# Reshaping a nanobody against an AraC/XylS-type domain

The target was an HTH araC/xylS-type domain-containing protein from Marinithermofilum abyssi.

Target sequence: MFKKTTGVSPKRYLNQIRIEQAKRLLLKGDKNNTEICLMVGFNDPSHYYSVFRNMTGFSPLAFKHRHS

Starting nanobody, numbered sequentially like the target: QVQLQESGGGLVQAGGSLRLSCAASAAVSSLSLTGWYRQAPGKERAAAAAAASSGSTIAADSVKGRFTISRDNAKNTVYLQMNSLKPEDTAVYYCAAFKEGDDLKRYWGQGTQVTVSS

Predicted complex (target, then binder):
Amino acid sequence: MFKKTTGVSPKRYLNQIRIEQAKRLLLKGDKNNTEICLMVGFNDPSHYYSVFRNMTGFSPLAFKHRHS
Amino acid sequence: QVQLQESGGGLVQAGGSLRLSCAASAAVSSLSLTGWYRQAPGKERAAAAAAASSGSTIAADSVKGRFTISRDNAKNTVYLQMNSLKPEDTAVYYCAAFKEGDDLKRYWGQGTQVTVSS
């Protein structure tokens, strides 16, 4: 379905969607980061931290701090 | 170091209720997320319900409307009220807590068995 995207696998694309949701929820500010992890579909907060940092260059808390 | 101790597990008939407790050695208010994971026989450990220090709560779809998580900060205790129990809720229930920072710290309890008979 998403084969036209420049070599991005379906799993990586799903993680992009999840991280975009996480960014919005972080900036909204009414949920802490580990509960956001569960809300966007990660079942392991440690894996979520890794994926978030890989895709944004910041930990979730550093990202929130930088944009507020 | 945070230590977590679960209690309140046991055997209950389908349709019944059970309340789990998790006592923490540190102030529950200092933990970003506290919650309950469960591991059914032959399955991986999965999140069931969680409460943030802000007071917000979430629950997995499979238990939404049936399980309610709450906290008593004065007693440093987190509770899971389980209603309308089903045989598929049979699992070892683990209390978990997370402390945020640049590194994420996670703490587990020892687990308490919940068995739901038909």

All structures and binding effects described here were computed, not measured.

## Step 1: S32→D, L33→Y, G101→S and R106→S

The variant with S32→D and L33→Y in CDR1, plus G101→S and R106→S in CDR3, was predicted to bind worse than the starting nanobody, which stayed the baseline. The substitutions added an acid and an aromatic ring and removed a positive charge. Neither design settled into a reliable position on the target, so there were no contacts to explain the drop.

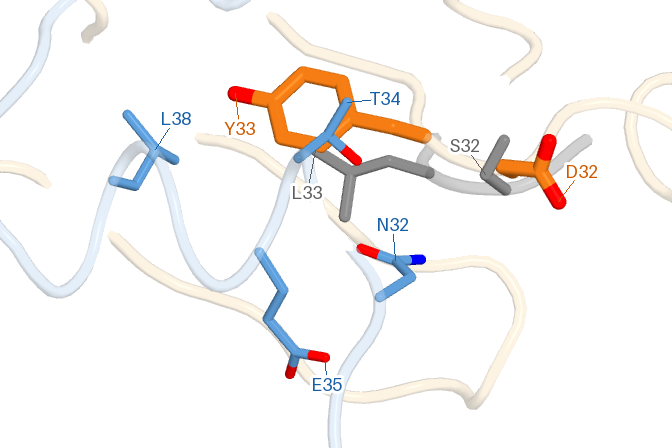
L33→Y and S32→D with target N32, T34, E35 and L38, showing old side chains in gray, new ones in orange and target residues in blue. These views use one predicted model apiece and draw its polar contacts as dashes; only those that persist from model to model count as bonds in the text.

## Step 2: S32→H and F98→I

With S32→H in CDR1 and F98→I in CDR3, the modelled association was less favorable than the baseline's. One loop gained a ring while the other traded one for a branched side chain, and the binding geometry stayed uncertain.

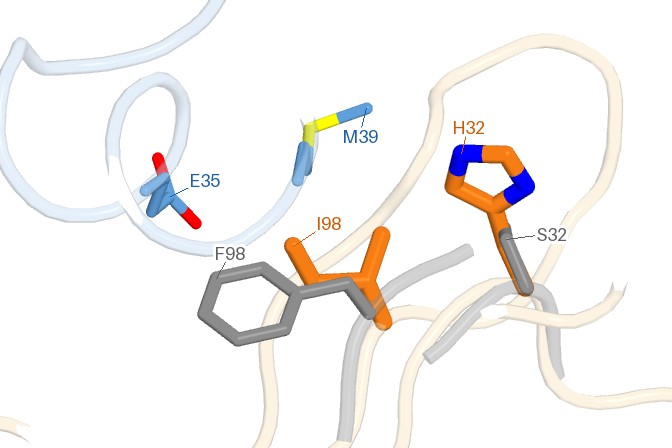
F98→I and S32→H with target E35 and M39, the old binder overlaid on the new pose.

## Step 3: L33→T, S54→L and L104→D

Built from the baseline, the L33→T, S54→L and L104→D variant was predicted to be the weaker binder. CDR1 and CDR3 each lost a leucine to a polar residue, while CDR2 gained one. No dependable interface emerged.

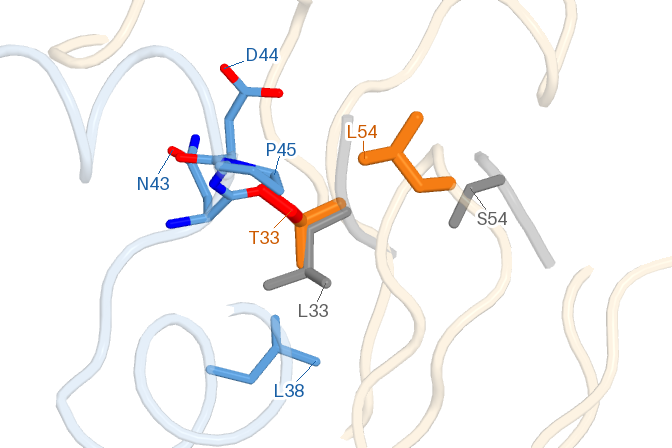
L33→T and S54→L with target L38, N43, D44 and P45, the old binder overlaid on the new pose.

## Step 4: S56→K and F98→T

With S56→K and F98→T, the nanobody was expected to bind less tightly. CDR2 gained a long, positively charged side chain and CDR3 lost aromatic surface, but their target partners could not be identified.

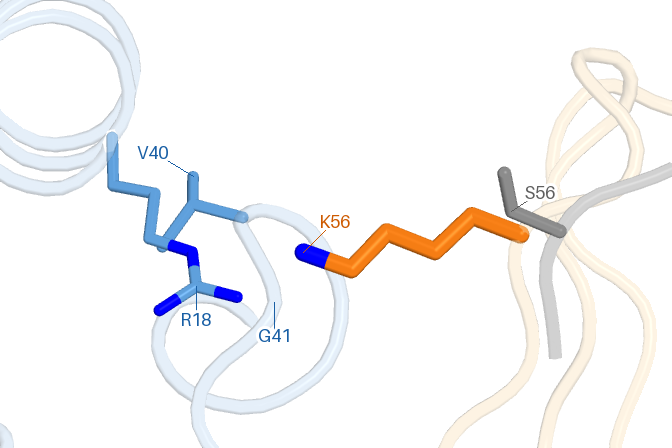
S56→K with target R18, V40 and G41, the old binder overlaid on the new pose.

## Step 5: L33→R, L104→I and R106→K

Together, L33→R, L104→I and R106→K were predicted to weaken binding. The CDR3 substitutions were conservative, whereas CDR1 exchanged a hydrophobic residue for a charged one. With the placement still unresolved, none could be singled out.

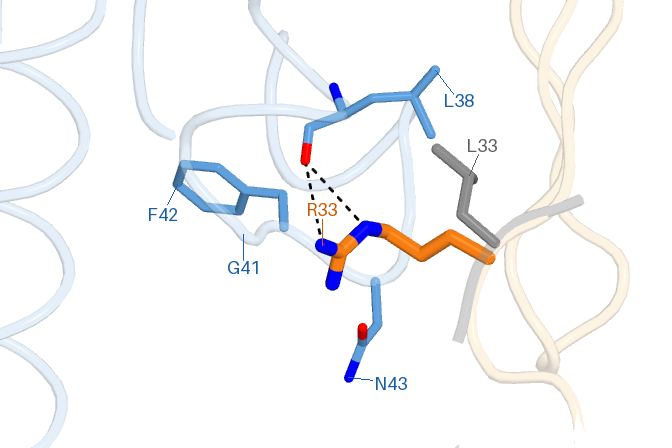
L33→R with target L38, G41, F42 and N43, the old binder overlaid on the new pose.

## Step 6: A52→Y, S56→Y and E100→P

Carrying A52→Y, S56→Y and E100→P, the nanobody was modelled as attaching less firmly. The tyrosines made CDR2 bulkier, and proline removed a charge and constrained the CDR3 backbone. There were again no trustworthy contacts to interpret.

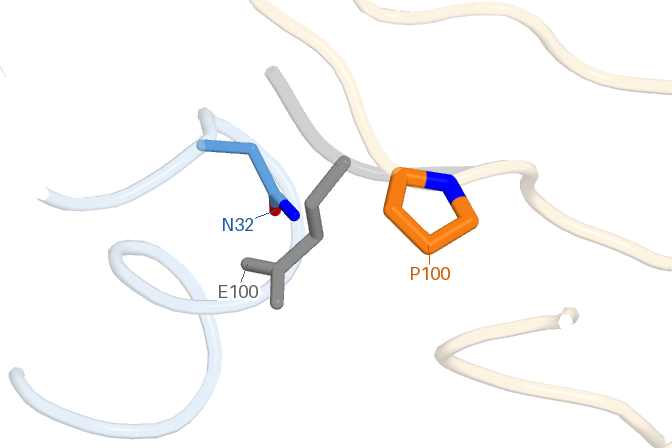
E100→P with target N32, the old binder overlaid on the new pose.

## Step 7: S32→N, L33→A, D103→P and R106→A

The S32→N, L33→A, D103→P and R106→A variant was computed to bind about as well as the baseline, and was not kept. It trimmed a hydrophobic side chain in CDR1 and removed opposite charges from CDR3. A tie between designs without a defined interface said little about what those positions tolerate.

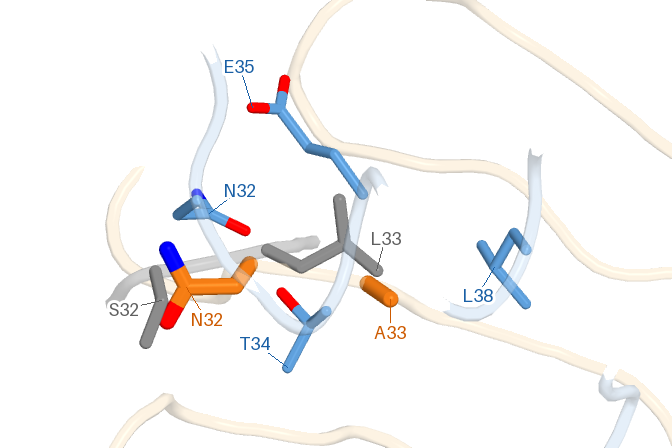
L33→A and S32→N with target N32, T34, E35 and L38.

## Step 8: S53→R and L104→Y

With S53→R in CDR2 and L104→Y in CDR3, the binder was predicted to associate less readily than the baseline. Both side chains grew and offered new hydrogen-bonding groups, yet the nanobody found no clear docking site.

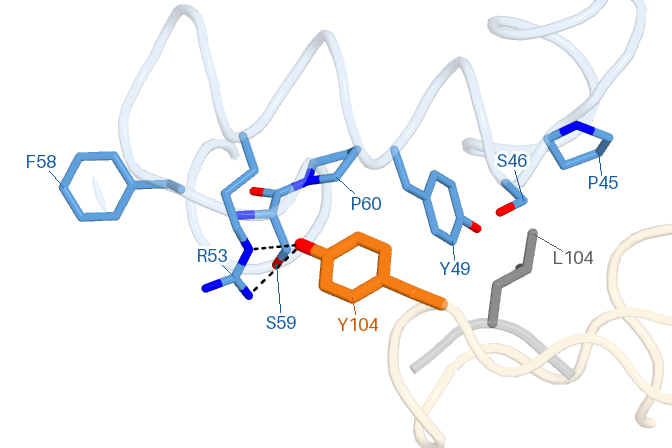
L104→Y with target P45, S46, Y49, R53, F58, S59 and P60.

## Step 9: L33→K, S53→R and F98→Y

The L33→K, S53→R and F98→Y variant came out as the weaker binder in the prediction. It added positive charge to CDR1 and CDR2 and a hydroxyl to CDR3. Its position on the target was too uncertain to suggest a reason.

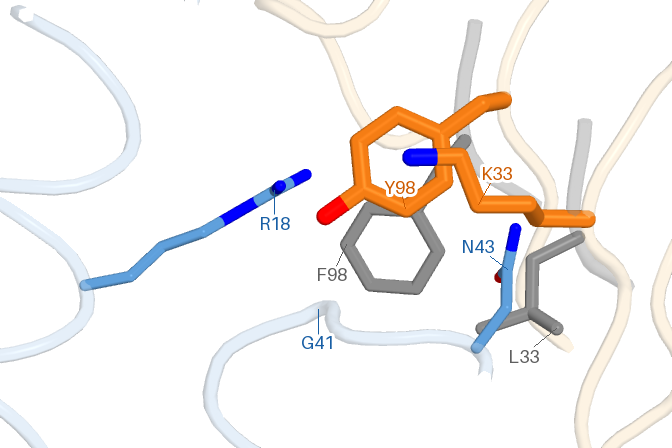
L33→K and F98→Y with target R18, G41 and N43, the old binder overlaid on the new pose.

## Step 10: L33→S, E100→V and R106→Y

With L33→S, E100→V and R106→Y, binding was expected to be less tight. The binder's position 33 became small and polar, and CDR3 swapped charged residues for more hydrophobic ones. No convincing complex formed, and the starting nanobody remained the baseline.

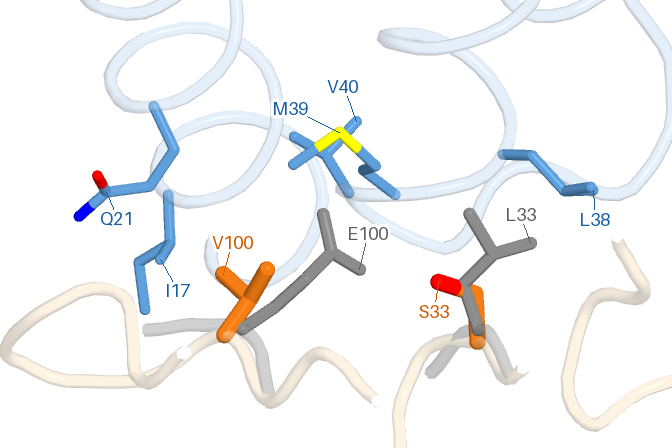
E100→V and L33→S with target I17, Q21, L38, M39 and V40, the old binder overlaid on the new pose.

## Step 11: S32→D and L33→M

S32→D and L33→M were predicted to strengthen binding greatly, and this variant became the baseline. Where the old CDR1 residues had no assignable partners, the binder's M33 now rested against target T34, L38 and P45, while its D32 only grazed target T34.

Methionine is hydrophobic like leucine but unbranched and more flexible, which may have helped it fit this largely nonpolar patch. Neither substitution was tried alone, though. D32 had also appeared in step 1, in different company, without producing a defined interface.

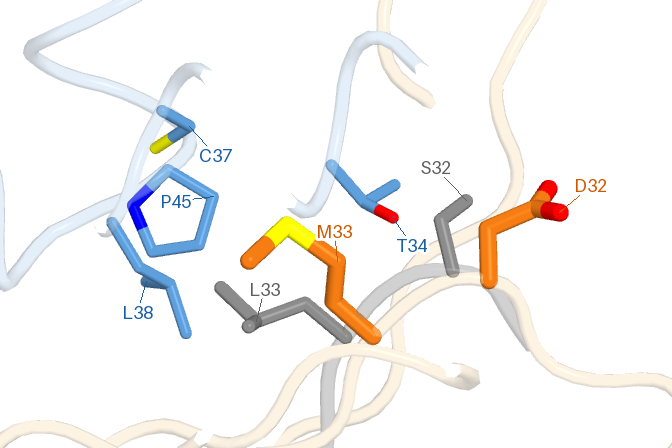
L33→M and S32→D with target T34, C37, L38 and P45, the old binder overlaid on the new pose.

## Step 12: E100→N and D103→Y

Carrying E100→N and D103→Y in CDR3, the nanobody was predicted to attach far less firmly, so both were discarded. In the baseline, the binder's E100 had hydrogen-bonded to target N33 and Y49 and lain against target N33, T34 and L61. The shorter, neutral asparagine kept no lasting contact.

The binder's D103 had formed a salt bridge with target R53. Tyrosine instead hydrogen-bonded to target E35 and touched target M39 as the nanobody shifted. Binder A47 also lost its packing with target N43 and D44, and binder A52 with target T34. The two acids had plausibly helped hold the whole pose in place, though their separate roles were not tested.

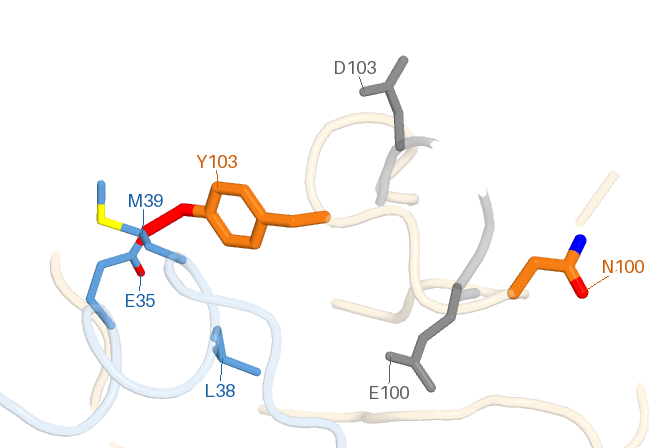
E100→N and D103→Y with target E35, L38 and M39, the old binder overlaid on the new pose.

## Step 13: M33→Q, A52→F and I58→Y

The M33→Q, A52→F and I58→Y variant was predicted to bind better, and it became the baseline. The binder's Q33 gave up methionine's contacts with target L38 and P45, but stayed against target T34 and hydrogen-bonded to its backbone. In CDR2, F52 kept alanine's contacts with target T34 and L38 and extended them to E35. Y58 leaned on target L38, whereas isoleucine had touched target G41 and N43.

The framework adjusted too. Binder Y37 lost a hydrogen bond to target D44 and gained packing on P45. Binder A47 lost its packing with target N43 and D44, while binder A46 came to rest against target N43 and binder E44 hydrogen-bonded to it.

One reading is that the aromatic rings covered the target's hydrophobic L38, leaving room for a polar contact from position 33. The gain belonged to the three substitutions together.

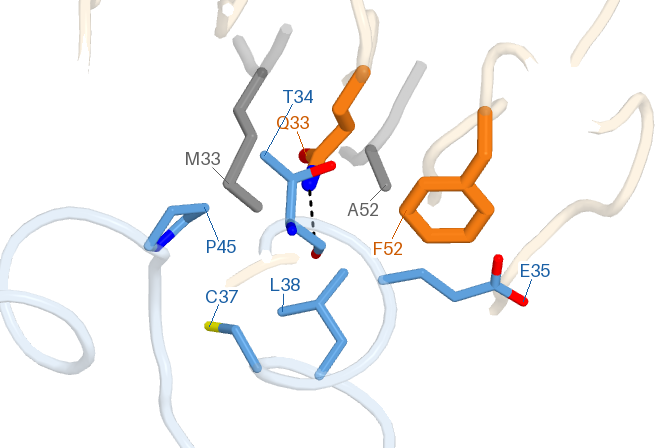
M33→Q and A52→F with target T34, E35, C37, L38 and P45.

## Step 14: Q33→R, S54→T, S56→Y and L104→D

With Q33→R, S54→T, S56→Y and L104→D, the modelled association was far poorer than the baseline's, and the variant was dropped. Beforehand, binder Q33 had bonded to the backbone of target T34, S54 had brushed target E35, and S56 had hydrogen-bonded to that same glutamate. Binder L104 had nestled against target P45, S46 and Y49. Afterward, the nanobody could no longer be placed reliably.

Aspartate is a poor match for proline and tyrosine rings, and the larger residues at 33 and 56 may have crowded close polar contacts. Any of these could have contributed.

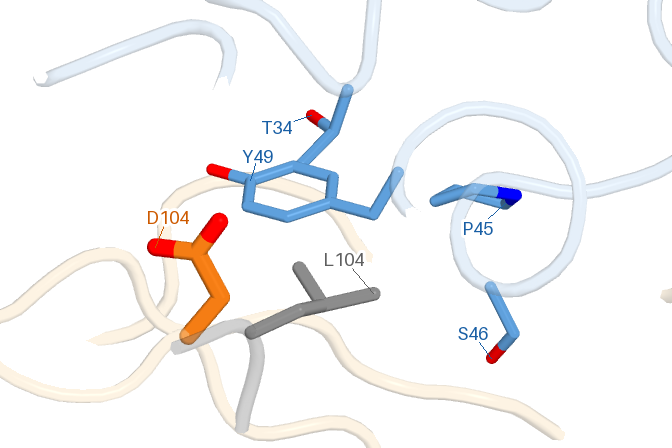
L104→D with target T34, P45, S46 and Y49, the variant overlaid on the earlier design's pose.

## Step 15: V28→I, D103→E, K105→L and R106→A

The V28→I, D103→E, K105→L and R106→A variant was predicted to be the stronger binder and took over as the baseline. The binder's E103 preserved aspartate's salt bridge with target R53. Its positions 28 in CDR1 and 105 in CDR3 had no persistent target contact before or after, and A106 skimmed target S46 just as arginine had.

These nearly unchanged contacts did not explain the gain. Glutamate's longer reach, or less positive charge in a loop facing target R53, might have helped.

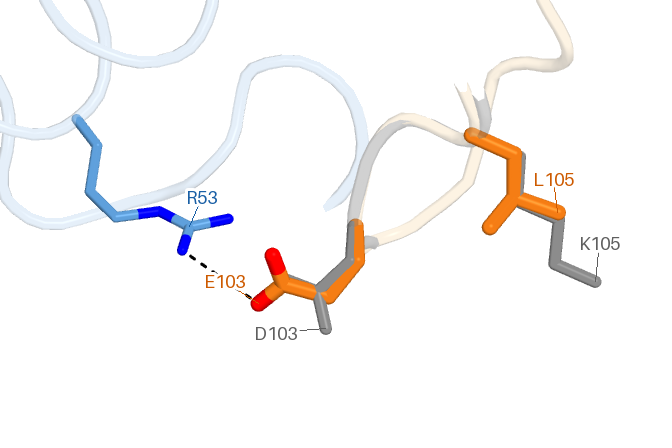
D103→E and K105→L with target R53.

## Step 16: S56→D, Y58→G, F98→H and G101→E

With S56→D, Y58→G, F98→H and G101→E, the nanobody was expected to bind far less tightly, and the baseline stood. Binder S56 had hydrogen-bonded to target E35, Y58 had covered target L38, F98 had rested on target P45, and the G101 backbone had bonded to target Y49. The variant had no well-defined binding mode.

Each substitution offered a possible cause. Aspartate at 56 could repel target E35, glycine at 58 removed a packing ring, and histidine made position 98 more polar. A side chain at 101 may also have disturbed a loop shape that glycine allowed.

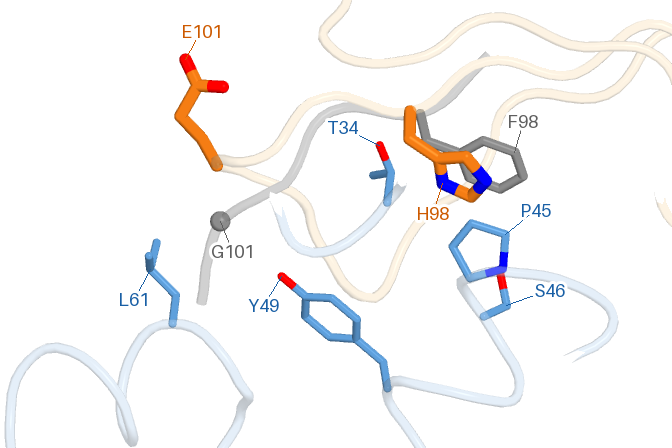
F98→H and G101→E with target T34, P45, S46, Y49 and L61, the variant overlaid on the earlier design's pose.

## What this target wants from a binder

The best design came from step 15, with a confidently modelled interface and far better predicted binding than the start. It carried V28→I, S32→D, L33→Q, A52→F, I58→Y, D103→E, K105→L and R106→A.

Its sequence: QVQLQESGGGLVQAGGSLRLSCAASAAISSLDQTGWYRQAPGKERAAAAAAFSSGSTYAADSVKGRFTISRDNAKNTVYLQMNSLKPEDTAVYYCAAFKEGDELLAYWGQGTQVTVSS

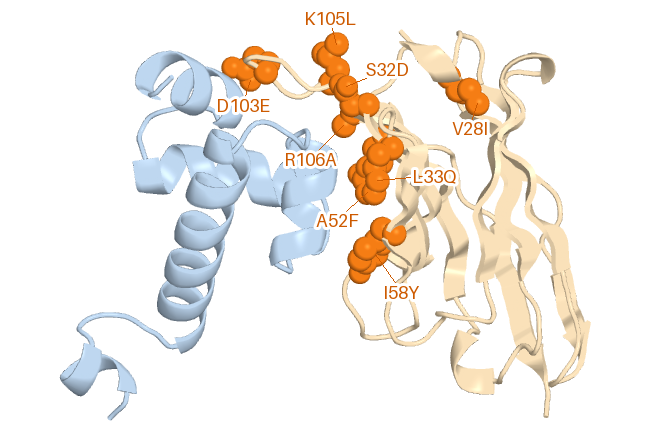
The whole final complex, with the target in pale blue, the binder in pale orange and side chains that differ from the start as orange spheres.

The predictions favored nonpolar cover for the target's helical surfaces, with binder F52 and Y58 on target L38, F98 on target P45, and L104 against target P45, S46 and Y49. Beside target T34, binder position 33 suited methionine, or glutamine when accompanied by the CDR2 aromatics. The framework contributed as well: binder Y37 met target D44 and P45, while binder E44, A46 and the A47 backbone engaged target N43.

They also favored well-placed polar partners. Binder S56 offered a small hydroxyl to target E35. In CDR3, E100 hydrogen-bonded to target N33, the G101 backbone to target Y49, and D102 to target S59 and the backbone of target R53. An acid at 103 paired with that arginine's charge.

The predictions disfavored removing the acids at binder positions 100 and 103 together. Every variant that replaced S56, F98, E100, G101 or L104, or put a positive charge at 33, also had weaker predicted binding. Those substitutions always came with others, and often without a defined pose, so they are best treated as cautions rather than rules.